# Mutating an antibody Fv against translation initiation factor IF-1

The target is translation initiation factor IF-1 1 from Cupriavidus metallidurans.

Target sequence: MAKEELIEFGGVVSEALPDNRYRVTLENGVEIWAYASGKMQKHRIRILAGDRVTLEMSPYDLTKGRINFRHKS

Starting heavy and light chains, each numbered sequentially: VH: EVQLVQSGAEVKKPGSSVKVSCKASGGTFRNNAISWVRQAPGQGLEWMGGIFVIYGTTNYAQKFQGRVTITADESTSTAYMELSSLRSEDTAVYYCARIDLRTLSMDIWGQGTLVTVSS VL: NFMLTQPHSVSESPGKTVTISCTRSSGSIDGEDVYWYQQRPGSAPTTVIYRDDKRPSGVPDRFSGSIDSSSNSASLTISGLKTEDEADYYCQSFDFSLRSLVFGGGTKLTVL

Here is the predicted structure of the unmutated complex.
């Protein structure tokens, strides 16, 4: 049973930072820090400011937002 | 069960600052995102900004950038909004609202704080 | 940068159905979720619809939300109107270019 109790958020990338880290503005207007998932890094998916993303967090560690999908358009 | 209780009404002179408090009860404050919305008399709702308490990150509407500061104090479960360089058009009811991170809606609101700016 | 335009007022009799529109001025209404808030006189707003068409716990199922892509609008529909539904209603969406919440201008619902 993988990924039980993960919280998913939609958002928009405010800033790309070194080492696959990002500031993301959620659709409720607050800013968080996030990092790209290993799959996205492996496939070399480029994430830029303005990109819409989906990210997920464990309810047990809200300090780690992980981007797992980049939306086109 | 979850409640947001705001500080009382204030009367301010132009050029001064106001700091409105928003105390949360129930739940884990650290996990909260708090938004601030104001409403001038007879007018609609206007978003000012918000804070995600666990990260301490803030986002401000462009209109208020440079005049608004939003903070949170985990030890007292209280968020604050400070608006500086007040003008008469800043007269409004100021609300804090908790954002439900699963729905992304502002589903718990404080009772509002009237701030009147007059000479 | 977009605006959400609502009618200033609507009225309808108890037991009837009313629809409040929320038209997005630029970009697609489908792009970001739409939220609806009810504000009774003298009170703080409360959520009645989130993410286009979902109801929070405790909101009666006579409240519904919908999206019409062809008119680039969202709608709040209230069936079986009660006098307690008399309130101001605001739609809200998110402008990702400004990273800001956008509210509609509000609609006063009168139940006569």
């Amino acid at each position: 049973m993988a990924k039980e109790e993960l919280i998913e958020f939609g958002g928009v990338v405010s800033e790309a930072l070194p080492d696959n880290r990002y500031r993301v503005t959620l659709e409720n207007g607050v800013e968080i820090w996030a990092y790209a998932s290993g799959k996205m890094q492996k496939h070399r998916i480029r994430i830029l400011a303005g990109d819409r993303v989906t990210l997920e967090m464990s309810p047990y560690d809200l300090t780690k937002g992980r981007i797992n999908f980049r939306h086109k358009s | 069960e979850v409640q947001l209780v705001q500080s009382g009404a204030e009367v301010k002179k132009p050029g001064s600052s106001v700091k409105v408090s928003c105390k949360a009860s129930g739940g884990t404050f650290r996990n909260n995102a708090i938004s601030w919305v104001r409403q001038a008399p007879g007018q609609g709702l206007e978003w000012m900004g918000g804070i995600f308490v666990i990260y301490g990150t803030t986002n401000y509407a462009q209109k208020f950038q440079g005049r608004v500061t939003i903070t949170a104090d985990e030890s007292t479960s209280t968020a604050y909004m400070e608006l500086s360089s007040l003008r008469s058009e800043d007269t409004a009811v100021y609300y804090c609202a908790r954002i439900d991170l699963r729905t992304l809606s502002m589903d718990i609101w404080g009772q509002g704080t009237l701030v009147t700016v007059s000479s | 940068n977009f605006m959400l335009t609502q009618p200033h007022s609507v009225s309808e009799s108890p037991g009837k159905t009313v629809t409040i529109s929320c038209t997005r001025s630029s970009g697609s209404i489908d792009g970001e979720d739409v939220y609806w808030y009810q504000q009774r006189p003298g009170s703080a707003p409360t959520t009645v619809i989130y993410r286009d068409d979902k109801r929070p716990s405790g909101v009666p199922d006579r409240f519904s939300g919908s999206i019409d892509s062809s008119s680039n609008s969202a709608s709040l529909t209230i069936s079986g109107l009660k006098t307690e539904d008399e309130a101001d209603y605001y739609c809200q969406s998110f402008d990702f270019s400004l990273r800001s919440l956008v509210f509609g201008g509000g609609t006063k619902l009168t139940v006569l």

Every structure and outcome here comes from computer prediction, not from a laboratory measurement.

## Heavy tyrosine 55 to glutamate and heavy isoleucine 99 to aspartate

What happens when CDR-H2 and CDR-H3 each receive an acidic residue?

Result: The design scores about level with the starting sequence, which remains the parent. Heavy Tyr55 lies against target Ile32, Trp33 and Thr63 and hydrogen-bonds to the Leu62 backbone. Glutamate keeps only Trp33 but bonds to its backbone, which may compensate. Heavy Asp99 retains isoleucine's contact with target Asn28 and loses Val30.

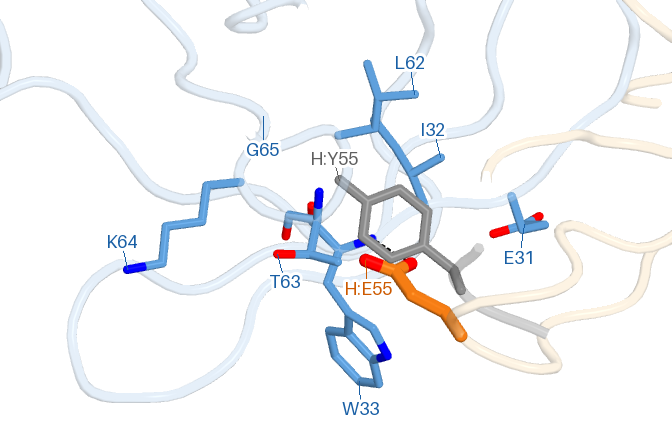
Heavy tyrosine 55 (gray) to glutamate (orange), with target Ile32, Trp33, Leu62 and Thr63 (blue). In every panel, a dashed line is a polar contact in that particular model; some don't hold up in repeat predictions, and the text doesn't count them.

## Heavy tyrosine 55 to phenylalanine

Does the hydroxyl on this ring matter?

Result: Predicted binding is essentially unchanged, and tyrosine stays. Phenylalanine gives up target Ile32 and the bond to the Leu62 backbone, but still meets Trp33 and Thr63. The hydroxyl seems dispensable in this parent sequence.

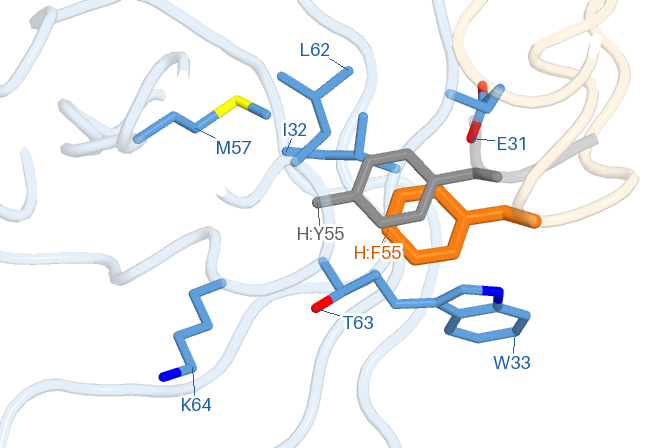
Heavy tyrosine 55 to phenylalanine, with target Ile32, Trp33, Leu62 and Thr63.

## Heavy asparagine 31 to tyrosine

How does a larger, aromatic side chain fare in CDR-H1?

Result: It scores much like the parent sequence and is not kept. Asparagine grazes target Leu62, whereas tyrosine rests on target Thr63, a contact that brings no evident gain.

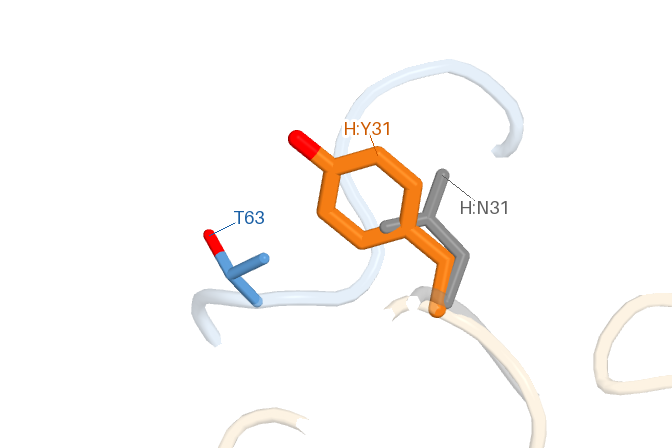
Heavy asparagine 31 to tyrosine near target Thr63, with the old binder laid onto the new pose.

## Light glutamate 32 to arginine and light arginine 99 to lysine

What follows from reversing a charge in CDR-L1 while conserving one in CDR-L3?

Result: The design is predicted to bind more tightly and becomes the parent sequence. Light Glu32's salt bridge with target Arg52 gives way to neighboring positive charges. Light Lys99 preserves the salt bridge to target Glu31 but loses arginine's contacts with Ser14 and Thr25.

These local changes do not explain the gain. Rearrangement elsewhere may contribute: heavy Phe52, Leu101 and Leu104 pick up target Glu31, Val30 and Leu26, respectively, although other heavy-chain contacts disappear. Neither mutation can be credited alone.

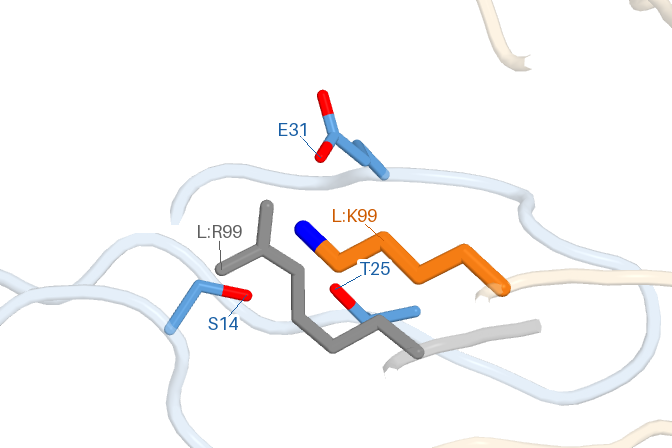
Light arginine 99 to lysine, with target Ser14, Thr25 and Glu31.

## Heavy leucine 104 to asparagine

What does a polar amide do in place of this hydrophobic CDR-H3 residue?

Result: This design is expected to be a stronger binder, and the mutation is carried forward. Leucine touches target Phe9, Leu26, Glu27 and Val30 and uses its backbone to hydrogen-bond to Asn28. Asparagine concentrates on target Asn28, both resting against it and bonding to it.

The pose shifts, bringing heavy Asn31, Ala33 and Trp47 against target Leu62, Val30 and Gly29, respectively, while some other contacts lapse. Amides make good hydrogen-bond partners for each other, so the gain may reflect that pairing, the new seating or both.

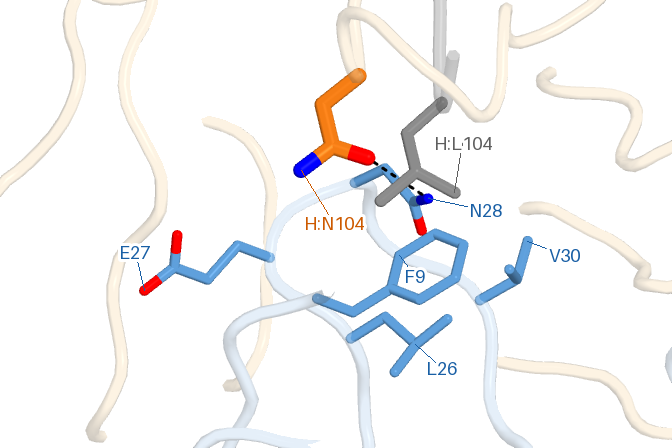
Heavy leucine 104 to asparagine, with target Phe9, Leu26, Glu27, Asn28 and Val30.

## Light aspartate 30 to glycine

What is the effect of removing this acidic CDR-L1 side chain?

Result: The prediction hardly moves, so the parent sequence stands. Neither residue makes a lasting target contact. Light Arg32 and Asp33 no longer sit near the like charges of target Arg52 and Glu27, yet no benefit follows.

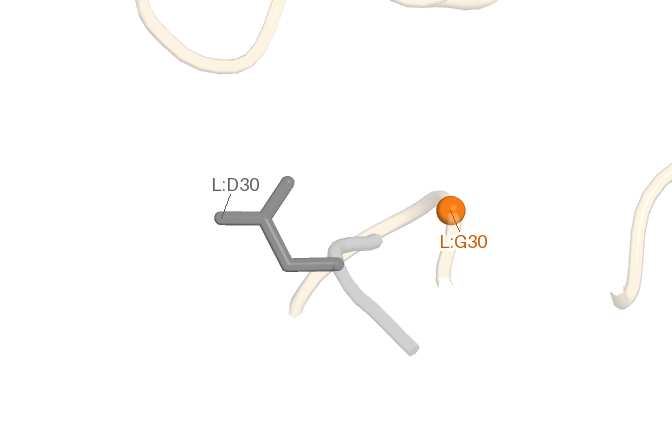
Light aspartate 30 to glycine, with no target residue near enough to draw.

## Light arginine 32 to histidine

Does a mostly neutral side chain beside target Arg52 change the prediction?

Result: The design scores on a par with the parent sequence, and arginine stays. Histidine removes the like-charge pairing and only brushes target Arg52, suggesting that the repulsion costs little here.

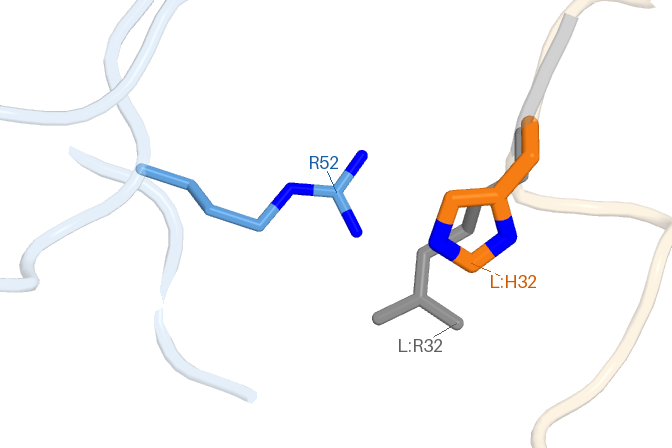
Light arginine 32 to histidine, with target Arg52.

## Heavy isoleucine 99 to arginine and light phenylalanine 94 to methionine

How do long, flexible side chains fare at these CDR-H3 and CDR-L3 positions?

Result: The design scores far below the parent sequence and is dropped. In the parent, heavy Ile99 meets target Asn28, and light Phe94 covers target Val12, Thr25, Leu26 and Glu27. The mutant cannot be placed reliably on the target. Added charge, loss of the flat ring or both could be responsible.

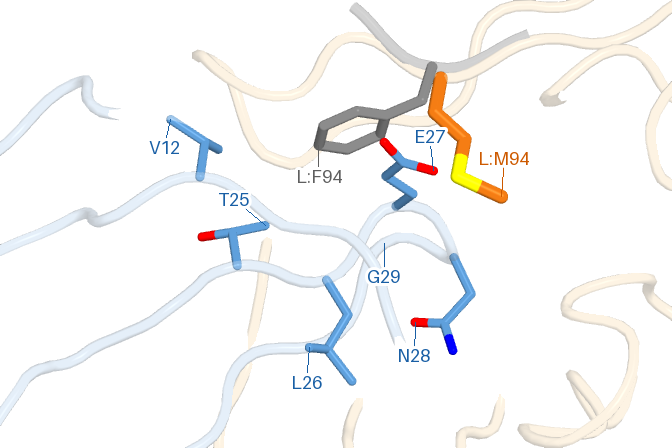
Light phenylalanine 94 to methionine, laid onto the earlier pose, with target Val12, Thr25, Leu26 and Glu27.

## Heavy tyrosine 55 to asparagine

What happens when a short amide replaces this CDR-H2 ring?

Result: The antibody is predicted to bind much more weakly, so tyrosine stays. In the current parent, heavy Tyr55 spans target Ile32, Trp33, Met57, Leu62 and Thr63 and bonds to the Leu62 backbone. Asparagine merely skims target Glu31, and the pose shifts, separating heavy Asn31, Ala33 and Trp47 from their partners.

Phenylalanine and glutamate, both tolerated in the starting sequence (the latter alongside another mutation), each reach target Trp33. That reach may matter more than aromatic character itself.

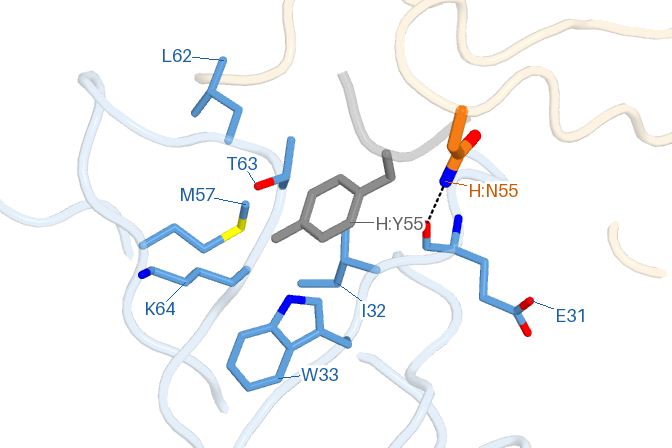
Heavy tyrosine 55 to asparagine, with target Glu31, Ile32, Trp33, Met57, Leu62 and Thr63.

## Light arginine 32 to threonine and light phenylalanine 96 to tyrosine

What do hydroxyl-bearing residues do at these CDR-L1 and CDR-L3 sites?

Result: Expected binding is about the same, and neither mutation is kept. Light Thr32 sheds the charge beside target Arg52 and only grazes Glu27. Light Tyr96 keeps the ring's contacts with target Val12, Glu27 and Arg52, adding Gly11 and a hydrogen bond to Glu27. Extra contacts need not improve a design.

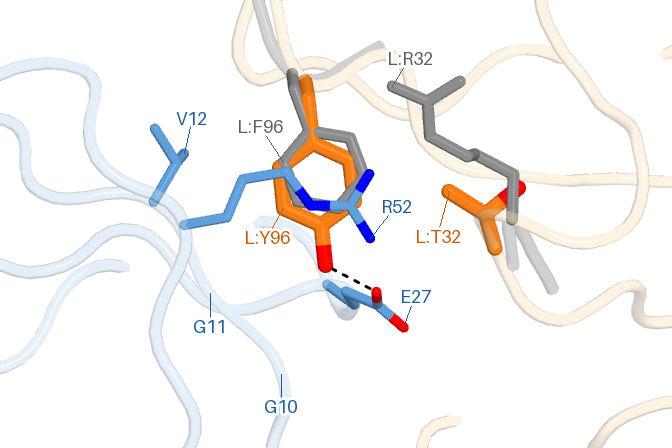
Light phenylalanine 96 to tyrosine and light arginine 32 to threonine, with target Gly11, Val12, Glu27 and Arg52.

## Light phenylalanine 96 to lysine

How does a positive charge compare with the ring here?

Result: A much weaker binder is expected, and the mutation is set aside. Lysine holds on to target Val12 but loses Glu27 and Arg52, while light Lys99 also loses target Val12. A neutral ring probably suits this patch because it can lie along both charged side chains, whereas lysine may be repelled by target Arg52.

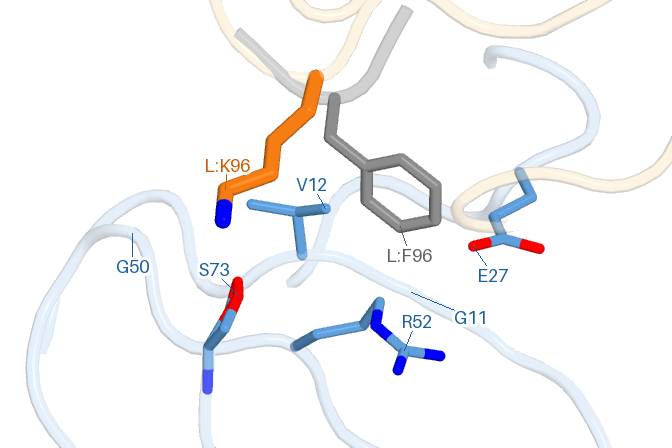
Light phenylalanine 96 to lysine, with target Val12, Glu27 and Arg52.

## Heavy phenylalanine 52 to tyrosine

What does adding a hydroxyl to this CDR-H2 ring do?

Result: The design scores below the parent sequence, which is retained. Tyrosine keeps the contacts with target Val30, Ile32 and Leu62 and adds a hydrogen bond to the Leu62 backbone. However, heavy Tyr55 loses its own bond there, and both it and heavy Asn31 stop resting on target Leu62. The hydroxyl appears to gain its partner at its neighbors' expense.

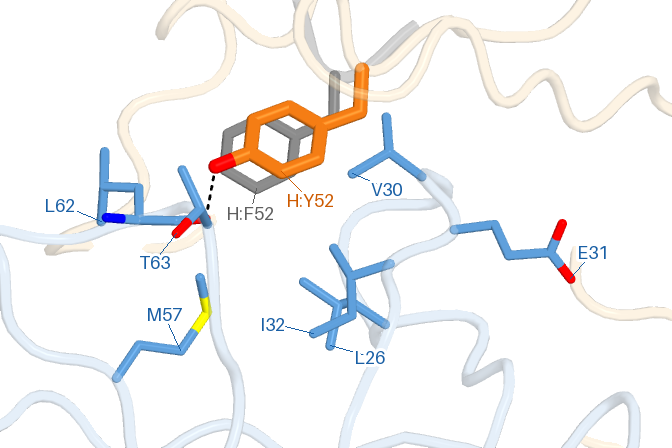
Heavy phenylalanine 52 to tyrosine, with target Val30, Ile32 and Leu62.

## Light phenylalanine 94 to arginine

What comes of placing a basic CDR-L3 residue near target Glu27?

Result: Predicted binding is far weaker, and phenylalanine stays. The ring lies across target Val12, Thr25, Leu26 and Glu27, while the arginine design yields no trustworthy pose. Together with the earlier methionine-containing design, this suggests that the site favors a flat hydrophobic group.

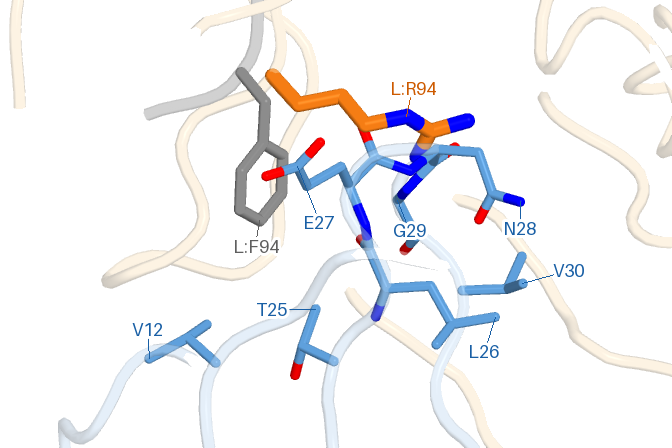
Light phenylalanine 94 to arginine, laid onto the earlier pose, with target Val12, Thr25, Leu26 and Glu27.

## Heavy isoleucine 54 to glutamine

How does a polar side chain fare at this CDR-H2 position?

Result: The design is predicted to bind more weakly and is not kept. Isoleucine sits against target Thr63, whereas glutamine makes only glancing contact with Leu62 and Thr63. Heavy Tyr55 also loses its packing and hydrogen bond with target Leu62, so the branched hydrophobic residue may help seat the loop.

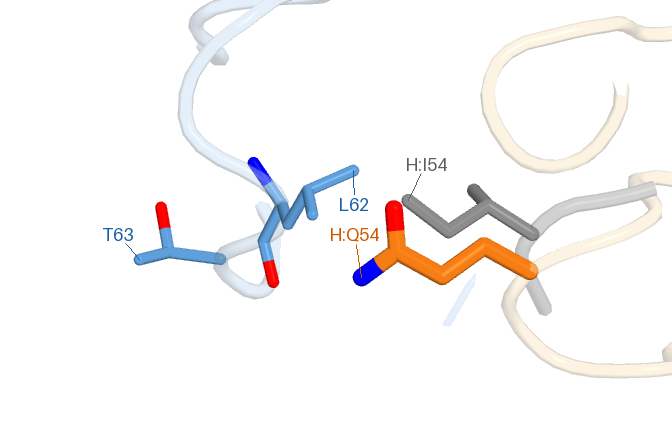
Heavy isoleucine 54 to glutamine, with target Leu62 and Thr63.

## Light leucine 101 to lysine

What happens when this CDR-L3 residue becomes charged?

Result: The design scores far below the parent sequence, so leucine remains. Leucine fits against target Asn28 and Gly29, and with lysine the complex has no dependable arrangement. One possible reason is the cost of burying a charge against these uncharged residues.

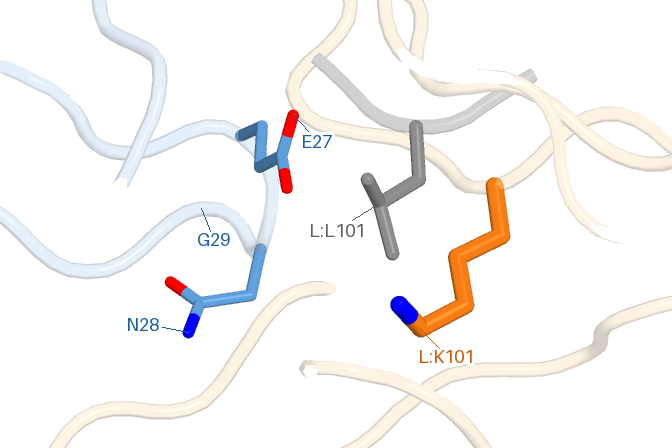
Light leucine 101 to lysine, with target Glu27, Asn28 and Gly29.

## Light glycine 31 to proline and light leucine 101 to phenylalanine

What is the effect of stiffening CDR-L1 while adding bulk to CDR-L3?

Result: This is expected to be a much weaker binder, and both mutations are dropped. Light Gly31 scarcely reaches target Arg52, while proline meets target His71. Light Phe101 keeps target Asn28 but loses Gly29. The pose shifts, forming new heavy-chain contacts but breaking those of heavy Asn31, Ala33 and Trp47 with target Leu62, Val30 and Gly29. Either crowding by the ring or backbone restriction by proline could cause this.

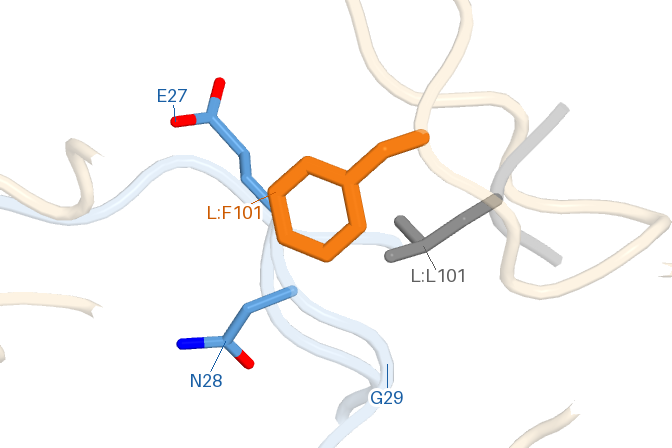
Light leucine 101 to phenylalanine, with target Glu27, Asn28 and Gly29.

## Heavy threonine 58 to proline

What does a proline do in CDR-H2?

Result: The design scores above the parent sequence and replaces it. Both residues only brush target Glu31, and neighboring heavy Thr57 loses its packing against target Glu31 and Trp33 and its bond to the Glu31 backbone. The contacts do not explain the gain, though proline might steady the loop.

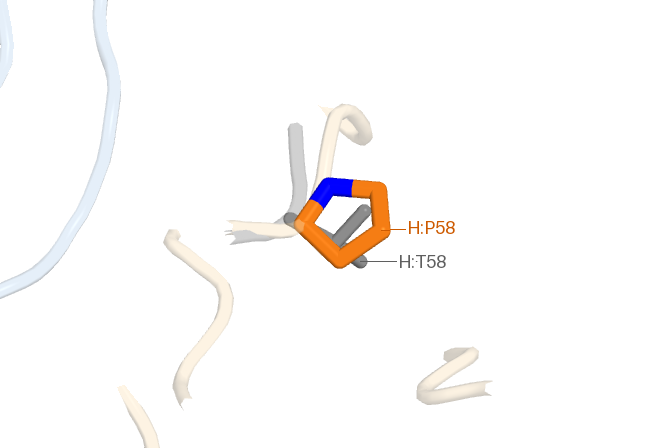
Heavy threonine 58 to proline, with no target residue near enough to draw.

## The best design and what the target wants

The best design combines light glutamate 32 to arginine, light arginine 99 to lysine, heavy leucine 104 to asparagine and heavy threonine 58 to proline. It is predicted to bind far more tightly than the starting sequence, with a confidently modeled interface.

Final sequence: VH: EVQLVQSGAEVKKPGSSVKVSCKASGGTFRNNAISWVRQAPGQGLEWMGGIFVIYGTPNYAQKFQGRVTITADESTSTAYMELSSLRSEDTAVYYCARIDLRTNSMDIWGQGTLVTVSS VL: NFMLTQPHSVSESPGKTVTISCTRSSGSIDGRDVYWYQQRPGSAPTTVIYRDDKRPSGVPDRFSGSIDSSSNSASLTISGLKTEDEADYYCQSFDFSLKSLVFGGGTKLTVL

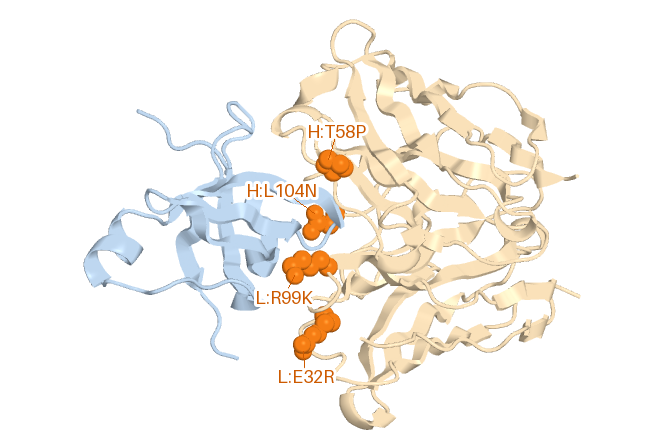
The whole final complex, with the target pale blue, the binder pale orange and side chains that differ from the start as orange spheres.

The predictions favor hydrophobic packing around a polar contact at target Asn28. Heavy Asn104 supplies a hydrogen bond there, flanked by heavy Ile99 and light Leu101, where a moderately sized aliphatic side chain appears to suit target Asn28 and Gly29.

In CDR-H2, they favor a ring without a hydroxyl at heavy 52 against target Val30, Ile32 and Leu62, and a hydrophobic residue at heavy 54 against target Thr63. Heavy 55 appears to need enough reach to meet target Trp33, and proline is preferred to threonine at heavy 58. In CDR-L3, they favor aromatic rings over target Val12 and Glu27: phenylalanine at light 94, and phenylalanine or tyrosine at light 96.

The predictions disfavor positive charges at light 94, 96 and 101, glutamine at heavy 54, asparagine at heavy 55 and a new hydrogen bond that displaces neighboring contacts. Heavy 31 and light 30 and 32 look more permissive, and easing the like-charge pairs around CDR-L1 brings no predicted advantage.